Nanobody edits against a ferritin-like diiron protein

The binder covers one face of a helix near the target's N-terminus, together with the tail before it and a neighbouring loop and helix. The target is a ferritin-like diiron domain-containing protein from Gammaproteobacteria, and the binder is a nanobody. All structures here are predicted, and every verdict on binding is computed from them rather than measured.

Target sequence: MNTTFKTLENLLHNAIDIHHRAGLLYRSLATSTTDERCHMLLDEMAGKEDQMATLIKEFAERAQPRILNTYLQYTLEENPEDVIAAAAPEGAVTITEIGELGQKLHSYQIGLMEGALREVASGEACELLQDILQLEKAEGRAFTRRADSVYGM

Starting nanobody: QVQLVESGGGSVQAGGSLRLSCAASGNIFGVFVMGWFRQGPGKEREGVASISRYSGFTYYTDSVKGRFTISQDNAKNTIYLQMNSLKPEDTAMYFCAGSRRLWGDPWTPEDIDYWGRGTQVTVSS

Computed backbone of the complex, before any changes:
């Protein structure tokens, strides 16, 4: 029942899907809120998800086919929609709930890359995954600082 | 609750073309992959083509590569399968499929959360 990624390319394509799905969730919540601060935060979060999806796509496009075909055999522990459904707020969203949602989804995205790294021995595929993972982690830290300073979280 | 409704099946002579449609309704935001399975007489249901709904990446079984094209129209929540250069061995019941899971390899019936009722495609020689 759990998704298995057999190649690095398969993993990267699915990581792009997860980022786009998260962005869509944030935009959907932004259209349903009347709170200006919630709206601004959700729009920023959606934009950052799209930017991360674009960055991962660029890594995949620059990689040689040999690297993309690297055997991975990584099986997910949790499917992304199950995580999203458990984290999605019910009703009107608060700044705190948006922050918690963002952190949960970001932690899942980091966990995906860390899980893939455990299945790659070494070499260029490992370096590519490490580079993506560091970008994911840097985005999480930047989000936490913006949320604290701008939105009082 | 996702419902999938196929259309566009029918009979055609070998070398002909058909376009299948599958309209999705309900809470489709949790559906990551949509696509087509087929089941020929006395055969098991097999994956034909799929599309990653959010990124648009497409996947095909080897026997249809170059002949079939999957596409989507997100404004209508619909996927399409353009089937060209049809062969008698393409004769099957074609099922629209949707999954809350990410695309894995291989794409098997056990990965599917939502099934359409199917549309018959018959290719005569």
């Amino acid at each position: 029942m759990n998704t298995t990624f057999k190649t690095l390319e398969n993993l990267l394509h699915n990581a792009i899907d997860i980022h786009h799905r998260a962005g869509l969730l944030y935009r959907s919540l932004a259209t349903s809120t009347t709170d200006e601060r919630c709206h601004m935060l959700l729009d920023e979060m959606a934009g950052k998800e799209d930017q991360m999806a674009t960055l991962i796509k660029e890594f995949a496009e620059r990689a040689q086919p040999r690297i993309l075909n690297t055997y991975l055999q990584y099986t997910l522990e949790e499917n992304p929609e199950d995580v999203i459904a458990a984290a999605a707020p019910e009703g009107a969203v608060t700044i705190t709930e948006i922050g918690e949602l963002g952190q949960k989804l970001h932690s899942y995205q980091i966990g995906l890359m860390e899980g893939a790294l455990r299945e790659v021995a070494s070499g260029e595929a490992c370096e590519l995954l490490q580079d993506i993972l560091q970008l994911e982690k840097a985005e999480g830290r930047a989000f936490t600082r913006r949320a604290d300073s701008v939105y009082g979280m | 609750q996702v419902q999938l409704v196929e259309s566009g099946g029918g009979s055609v002579q070998a070398g002909g073309s058909l376009r299948l449609s599958c309209a999705a309704s309900g809470n489709i935001f949790g559906v990551f992959v949509m696509g087509w399975f087929r089941q020929g007489p006395g055969k098991e249901r097999e994956g034909v083509a799929s599309i990653s709904r959010y990124s648009g990446f497409t996947y095909y079984t080897d026997s249809v590569k170059g002949r079939f094209t999957i596409s989507q129209d997100n404004a209508k929540n619909t996927i399409y399968l353009q089937m060209n250069s049809l062969k008698p061995e393409d004769t099957a019941m074609y099922f629209c499929a949707g999954s809350r899971r990410l695309w894995g390899d291989p794409w098997t019936p056990e990965d599917i959360d939502y099934w359409g009722r199917g549309t018959q495609v018959t290719v005569s020689s």

Numbering is sequential along each chain, with no antibody scheme. At the start, the binder's CDR1 lies near target R21 and L24, CDR2 runs along the helix around target H13 and D17, and CDR3 reaches from target N14 to the tail. Each mutant is compared with the parent sequence, meaning the best design so far.

1. R100Y+P106I edits two CDR3 residues that only graze the target, R100 at target E81 and P106 at target K6. The modelled interaction gets much weaker, and the parent sequence stays. No reliable pose emerges. Losing a positive charge near a glutamate, or a proline that shapes the loop, could be responsible, but the two effects cannot be separated here.

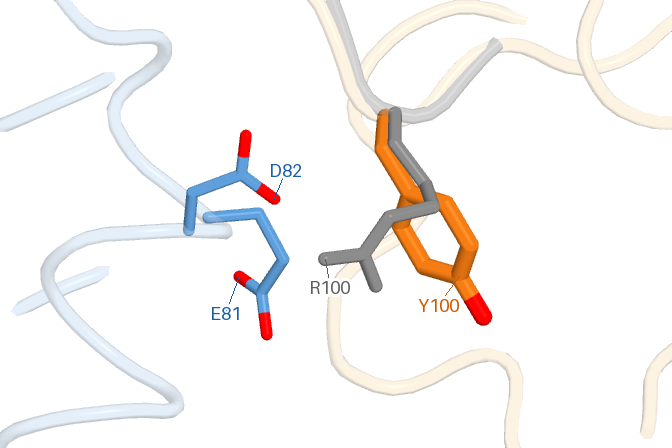
R100Y overlaid on the parent's pose near target E81 and D82, with the old side chain gray, the new one orange and target residues blue. In every panel, a dashed line is a polar contact in that particular model; some don't hold up in repeat predictions, and the text doesn't count them.

2. S52A+L102M replaces a CDR2 serine that hydrogen-bonds to target D17 and a CDR3 leucine nestled among target T3, F5, N14, I18 and P80. The result is a weaker modelled interaction. A52 hardly reaches target D17, and binder F32 stops packing there. M102 keeps the backbone hydrogen bond to target T3 but loses the packing against T3 and F5. Either edit may loosen the fit.

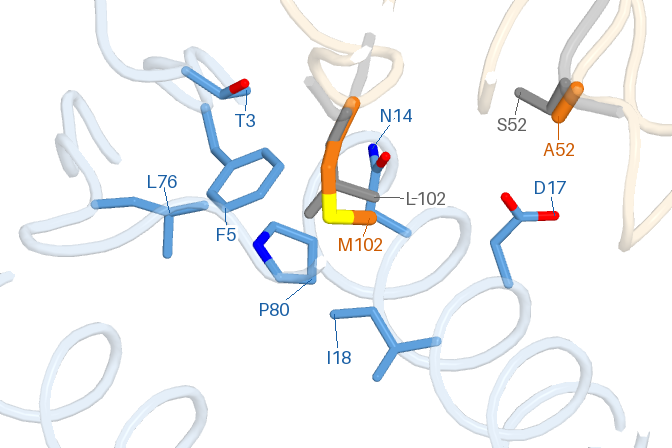
L102M and S52A with target T3, F5, N14, D17, I18 and P80.

3. R101K+D105L falls in CDR3, where R101 hydrogen-bonds to the backbone of target M1 and rests against M1 and N79, and D105 brushes target T4, K6 and N10. The modelled interaction weakens sharply. The mutant cannot be placed with confidence, so it is only an inference that lysine poorly replaces arginine's broad guanidinium group, or that leucine ill suits polar neighbours.

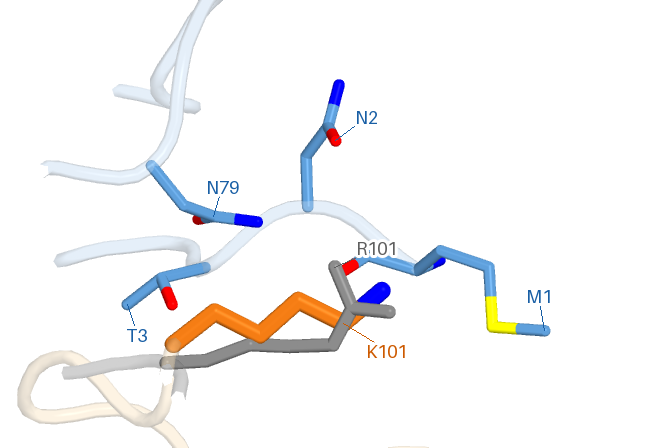
R101K overlaid on the parent's pose beside target M1, N2, T3 and N79.

4. P106E changes only the CDR3 proline that lightly touches target K6. This mutant has a weaker modelled interaction, and its pose is uncertain. Glutamate could in principle pair with the lysine, but both mutants lacking this proline fare badly, which suggests that its hold on the loop's shape matters more.

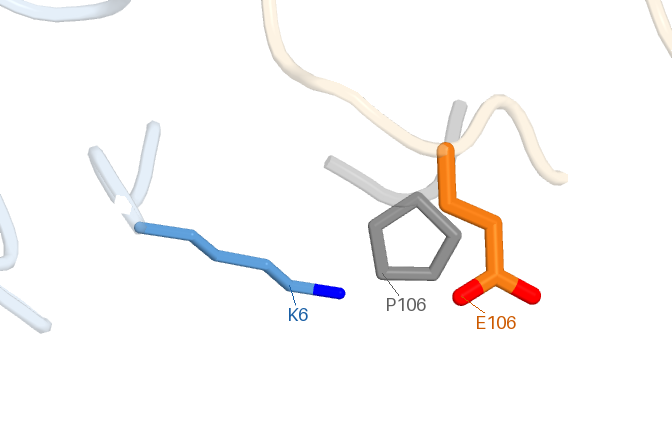
P106E next to target K6.

5. Y54F+S55V removes two hydroxyls from CDR2. Y54 lies against target D17, R21 and L24, while S55 hydrogen-bonds to target D17 through both backbone and side chain. A much weaker modelled interaction follows, with no dependable pose. Valine cannot make serine's side-chain bond, a plausible cost, though Y54F may contribute too.

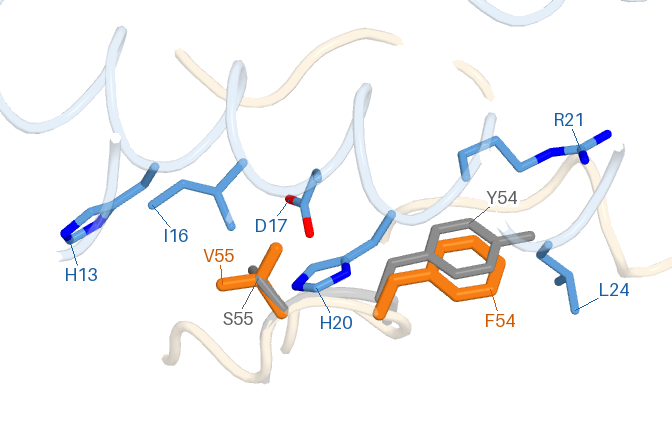
Y54F and S55V overlaid on the parent's pose, with target H13, I16, D17, H20, R21 and L24.

6. F57L+L102M alters the CDR2 ring that covers target H13 and I16, along with the CDR3 leucine seated among target F5, I18 and P80. The modelled interaction comes out far weaker, and the new contacts cannot be trusted. Both mutants carrying L102M lose ground, but neither isolates it, and the loss of the flat ring may also matter.

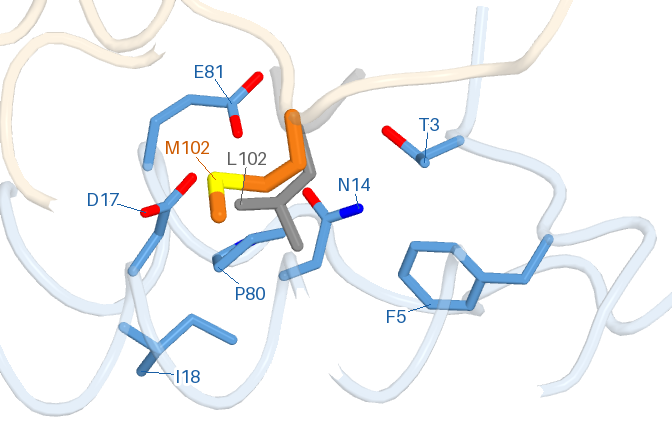
L102M among target T3, F5, N14, I18 and P80.

7. F32P+Y59I replaces two aromatics: F32 in CDR1, which contacts target D17, R21, P80 and E81, and Y59 in CDR2, which hydrogen-bonds to target H13. Together the edits greatly weaken the modelled interaction and leave the pose unresolved. Proline may distort CDR1, and isoleucine has no hydroxyl to offer the histidine.

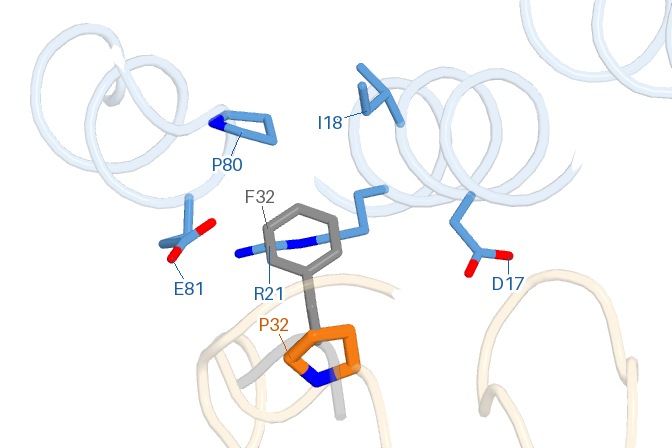
F32P with target D17, I18, R21, P80 and E81.

8. F29L+S52L introduces two leucines. In CDR1, F29 leans on target L24 and makes a backbone hydrogen bond to target R21; in CDR2, S52 bonds to target D17. The modelled interaction gets stronger, and this mutant becomes the parent sequence. L29 keeps only the backbone bond, while L52 trades the serine's bond for packing against target H13 and N14. Target D17 gains a backbone bond from binder Y54 and packing from S55, but loses its packing with F32. A snugger CDR2 is a likely explanation, although neither edit is tested alone.

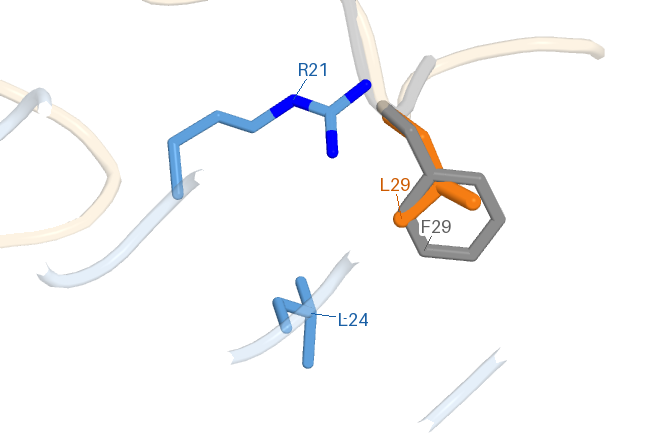
F29L beside target R21 and L24.

9. G30Y+F57P edits a CDR1 glycine that just reaches target E81 and the CDR2 phenylalanine over target H13 and I16. The modelled interaction is much weaker than that of the new parent sequence. With no credible pose, the cause is a guess: tyrosine may crowd the space left by glycine, or proline may bend CDR2 while removing its ring.

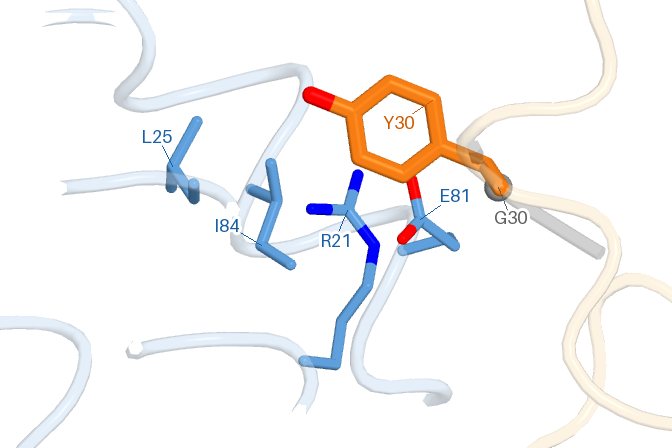
G30Y overlaid on the parent's pose near target R21, L25, E81 and I84.

10. F32Y+D111F changes F32, now set against target I18, R21 and P80, and D111, a CDR3 residue in faint contact with target M1. This pair makes the modelled interaction far weaker, and no convincing pose is found. There may be no room for an added hydroxyl at position 32, or CDR3 may tolerate a large hydrophobic ring poorly.

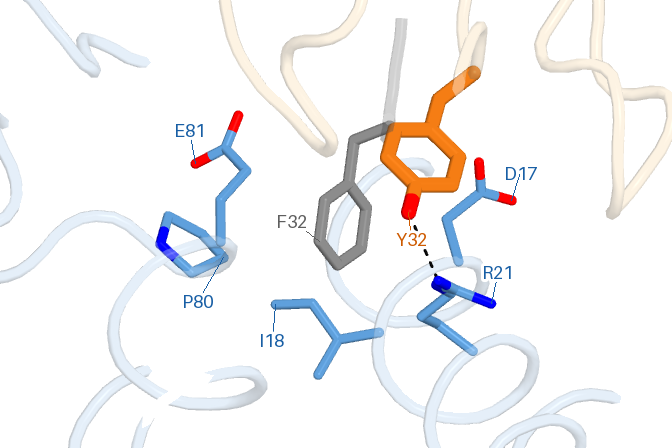
F32Y with target D17, I18, R21, P80 and E81.

11. L29F+F32H restores the starting residue at 29, where leucine makes a backbone bond to target R21, and replaces the ring resting on target I18, R21 and P80. The modelled interaction becomes much stronger, and both edits are carried forward. H32 hydrogen-bonds to target D17 and E81 and lies against R21 and E81, whereas F29 only skims target R21. Binder R101 gains packing with target M1 and N79, and binder L102 loses it with target T3. Histidine's compact ring, with two nitrogens, seems suited to bridging the two acids, though the reversion's share is unknown.

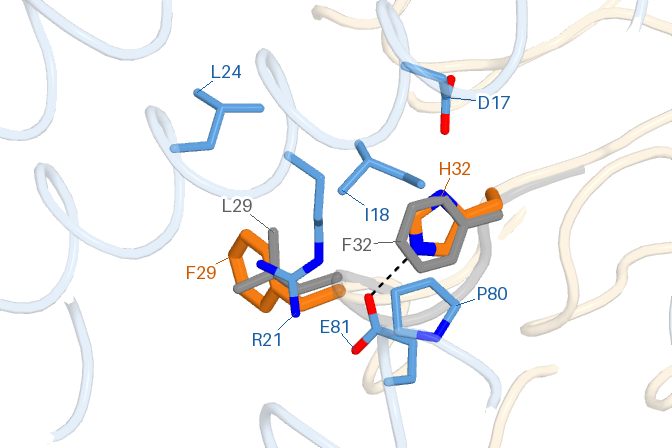
F32H and L29F with target D17, I18, R21, L24, P80 and E81.

12. W103I swaps out a CDR3 tryptophan that rests on target N10 and bonds through its backbone to target N14. The modelled interaction weakens, so the edit is dropped. I103 retains the backbone bond but gives up the packing, apparently with nothing gained in exchange.

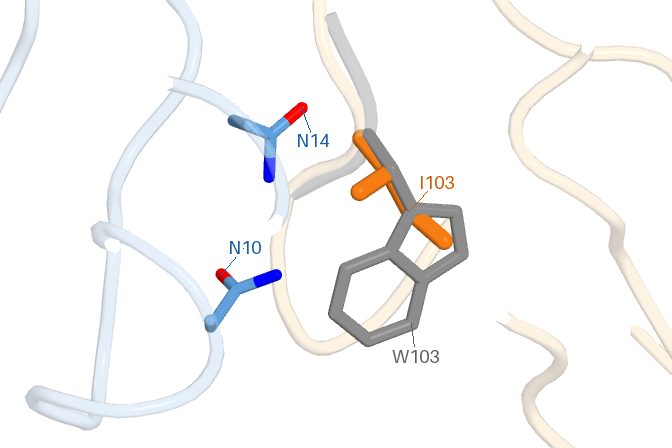
W103I beside target N10 and N14.

13. W103L replaces the same tryptophan, still in contact with target N10 and N14. Here the modelled interaction strengthens, and L103 enters the parent sequence. Leucine also forgoes the ring's packing, but its backbone hydrogen-bonds to both asparagines. Because it branches farther from the main chain than isoleucine, it may let the loop settle better against the helix.

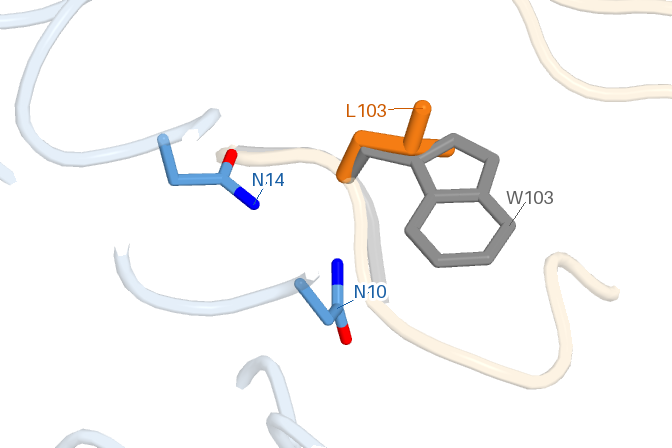
W103L beside target N10 and N14.

14. S55G+L103E edits the CDR2 serine, which now touches target I16 and D17 and keeps a backbone bond to D17, and the leucine whose backbone holds target N10 and N14. The outcome is a far weaker modelled interaction, without a trustworthy pose. Glycine may make CDR2 too flexible, or glutamate may be costly to shield from water at the interface.

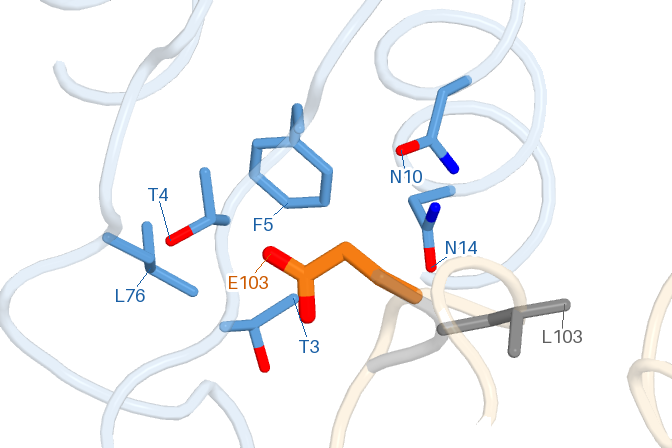
L103E overlaid on the parent's pose, with target T3, T4, F5, N10, N14 and L76.

15. R100L+D105S removes two CDR3 charges. In the current parent sequence, R100 forms a salt bridge with target E81, and D105 lies against target K6 and makes a backbone-to-backbone bond with target T4. The modelled interaction gets much weaker. S105 preserves both contacts and binder F29 regains its backbone bond to target R21, but L100 scarcely meets target E81. The lost salt bridge is the likelier cause.

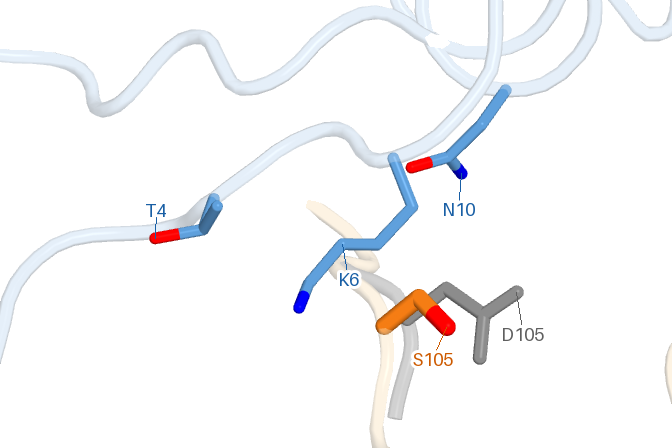
D105S with target T4, K6 and N10.

16. R100Q changes just the arginine paired with target E81, to a polar but neutral residue. The modelled interaction is weaker, and the parent sequence stands. Q100 makes only glancing contact with the glutamate, and new hydrogen bonds from binder F29 to target R21 and binder S55 to target D17 do not compensate. This supports a need for arginine's charge and reach.

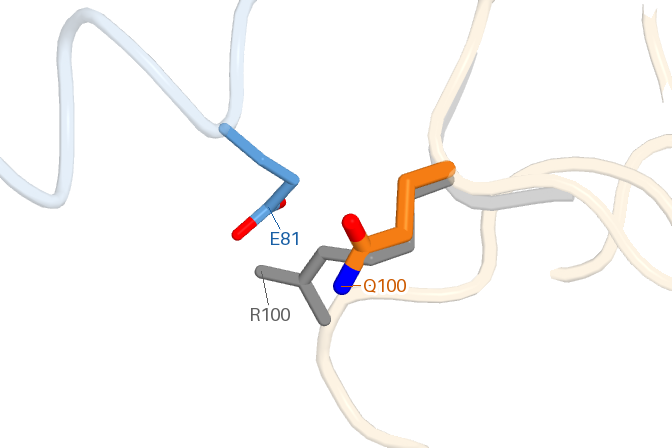
R100Q next to target E81.

The best design overall is mutant 13, which carries F32H+S52L+W103L, with position 29 back to phenylalanine. Its modelled interaction is much stronger than the starting nanobody's, and its interface is predicted with confidence.

Final nanobody: QVQLVESGGGSVQAGGSLRLSCAASGNIFGVHVMGWFRQGPGKEREGVASILRYSGFTYYTDSVKGRFTISQDNAKNTIYLQMNSLKPEDTAMYFCAGSRRLLGDPWTPEDIDYWGRGTQVTVSS

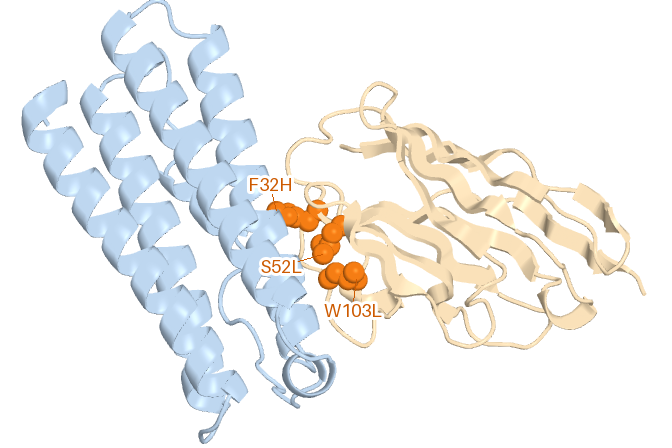
The whole final complex, with the target pale blue, the binder pale orange and the side chains that differ from the start as orange spheres.

The predictions favor a binder that meets the target's acids, D17 and E81, with polar partners and packs closely around them. On the binder, that means histidine at 32 to span both acids, arginine at 100 for the salt bridge, and the backbones of Y54 and S55 facing target D17. Along the helix, the favored design has leucine at 52 and phenylalanine at 57 for packing, with Y59 bonding to target H13. In CDR3, L102 fills the patch formed by target F5, I18 and P80, L103 presents its backbone to target N10 and N14, and R101 and D105 hold the tail.

Single edits argue against glutamine at binder position 100, isoleucine at 103 and glutamate at 106. Paired edits, which assign blame less surely, argue against proline at 32 or 57, tyrosine at 32, valine or glycine at 55, methionine at 102 and a negative charge at 103.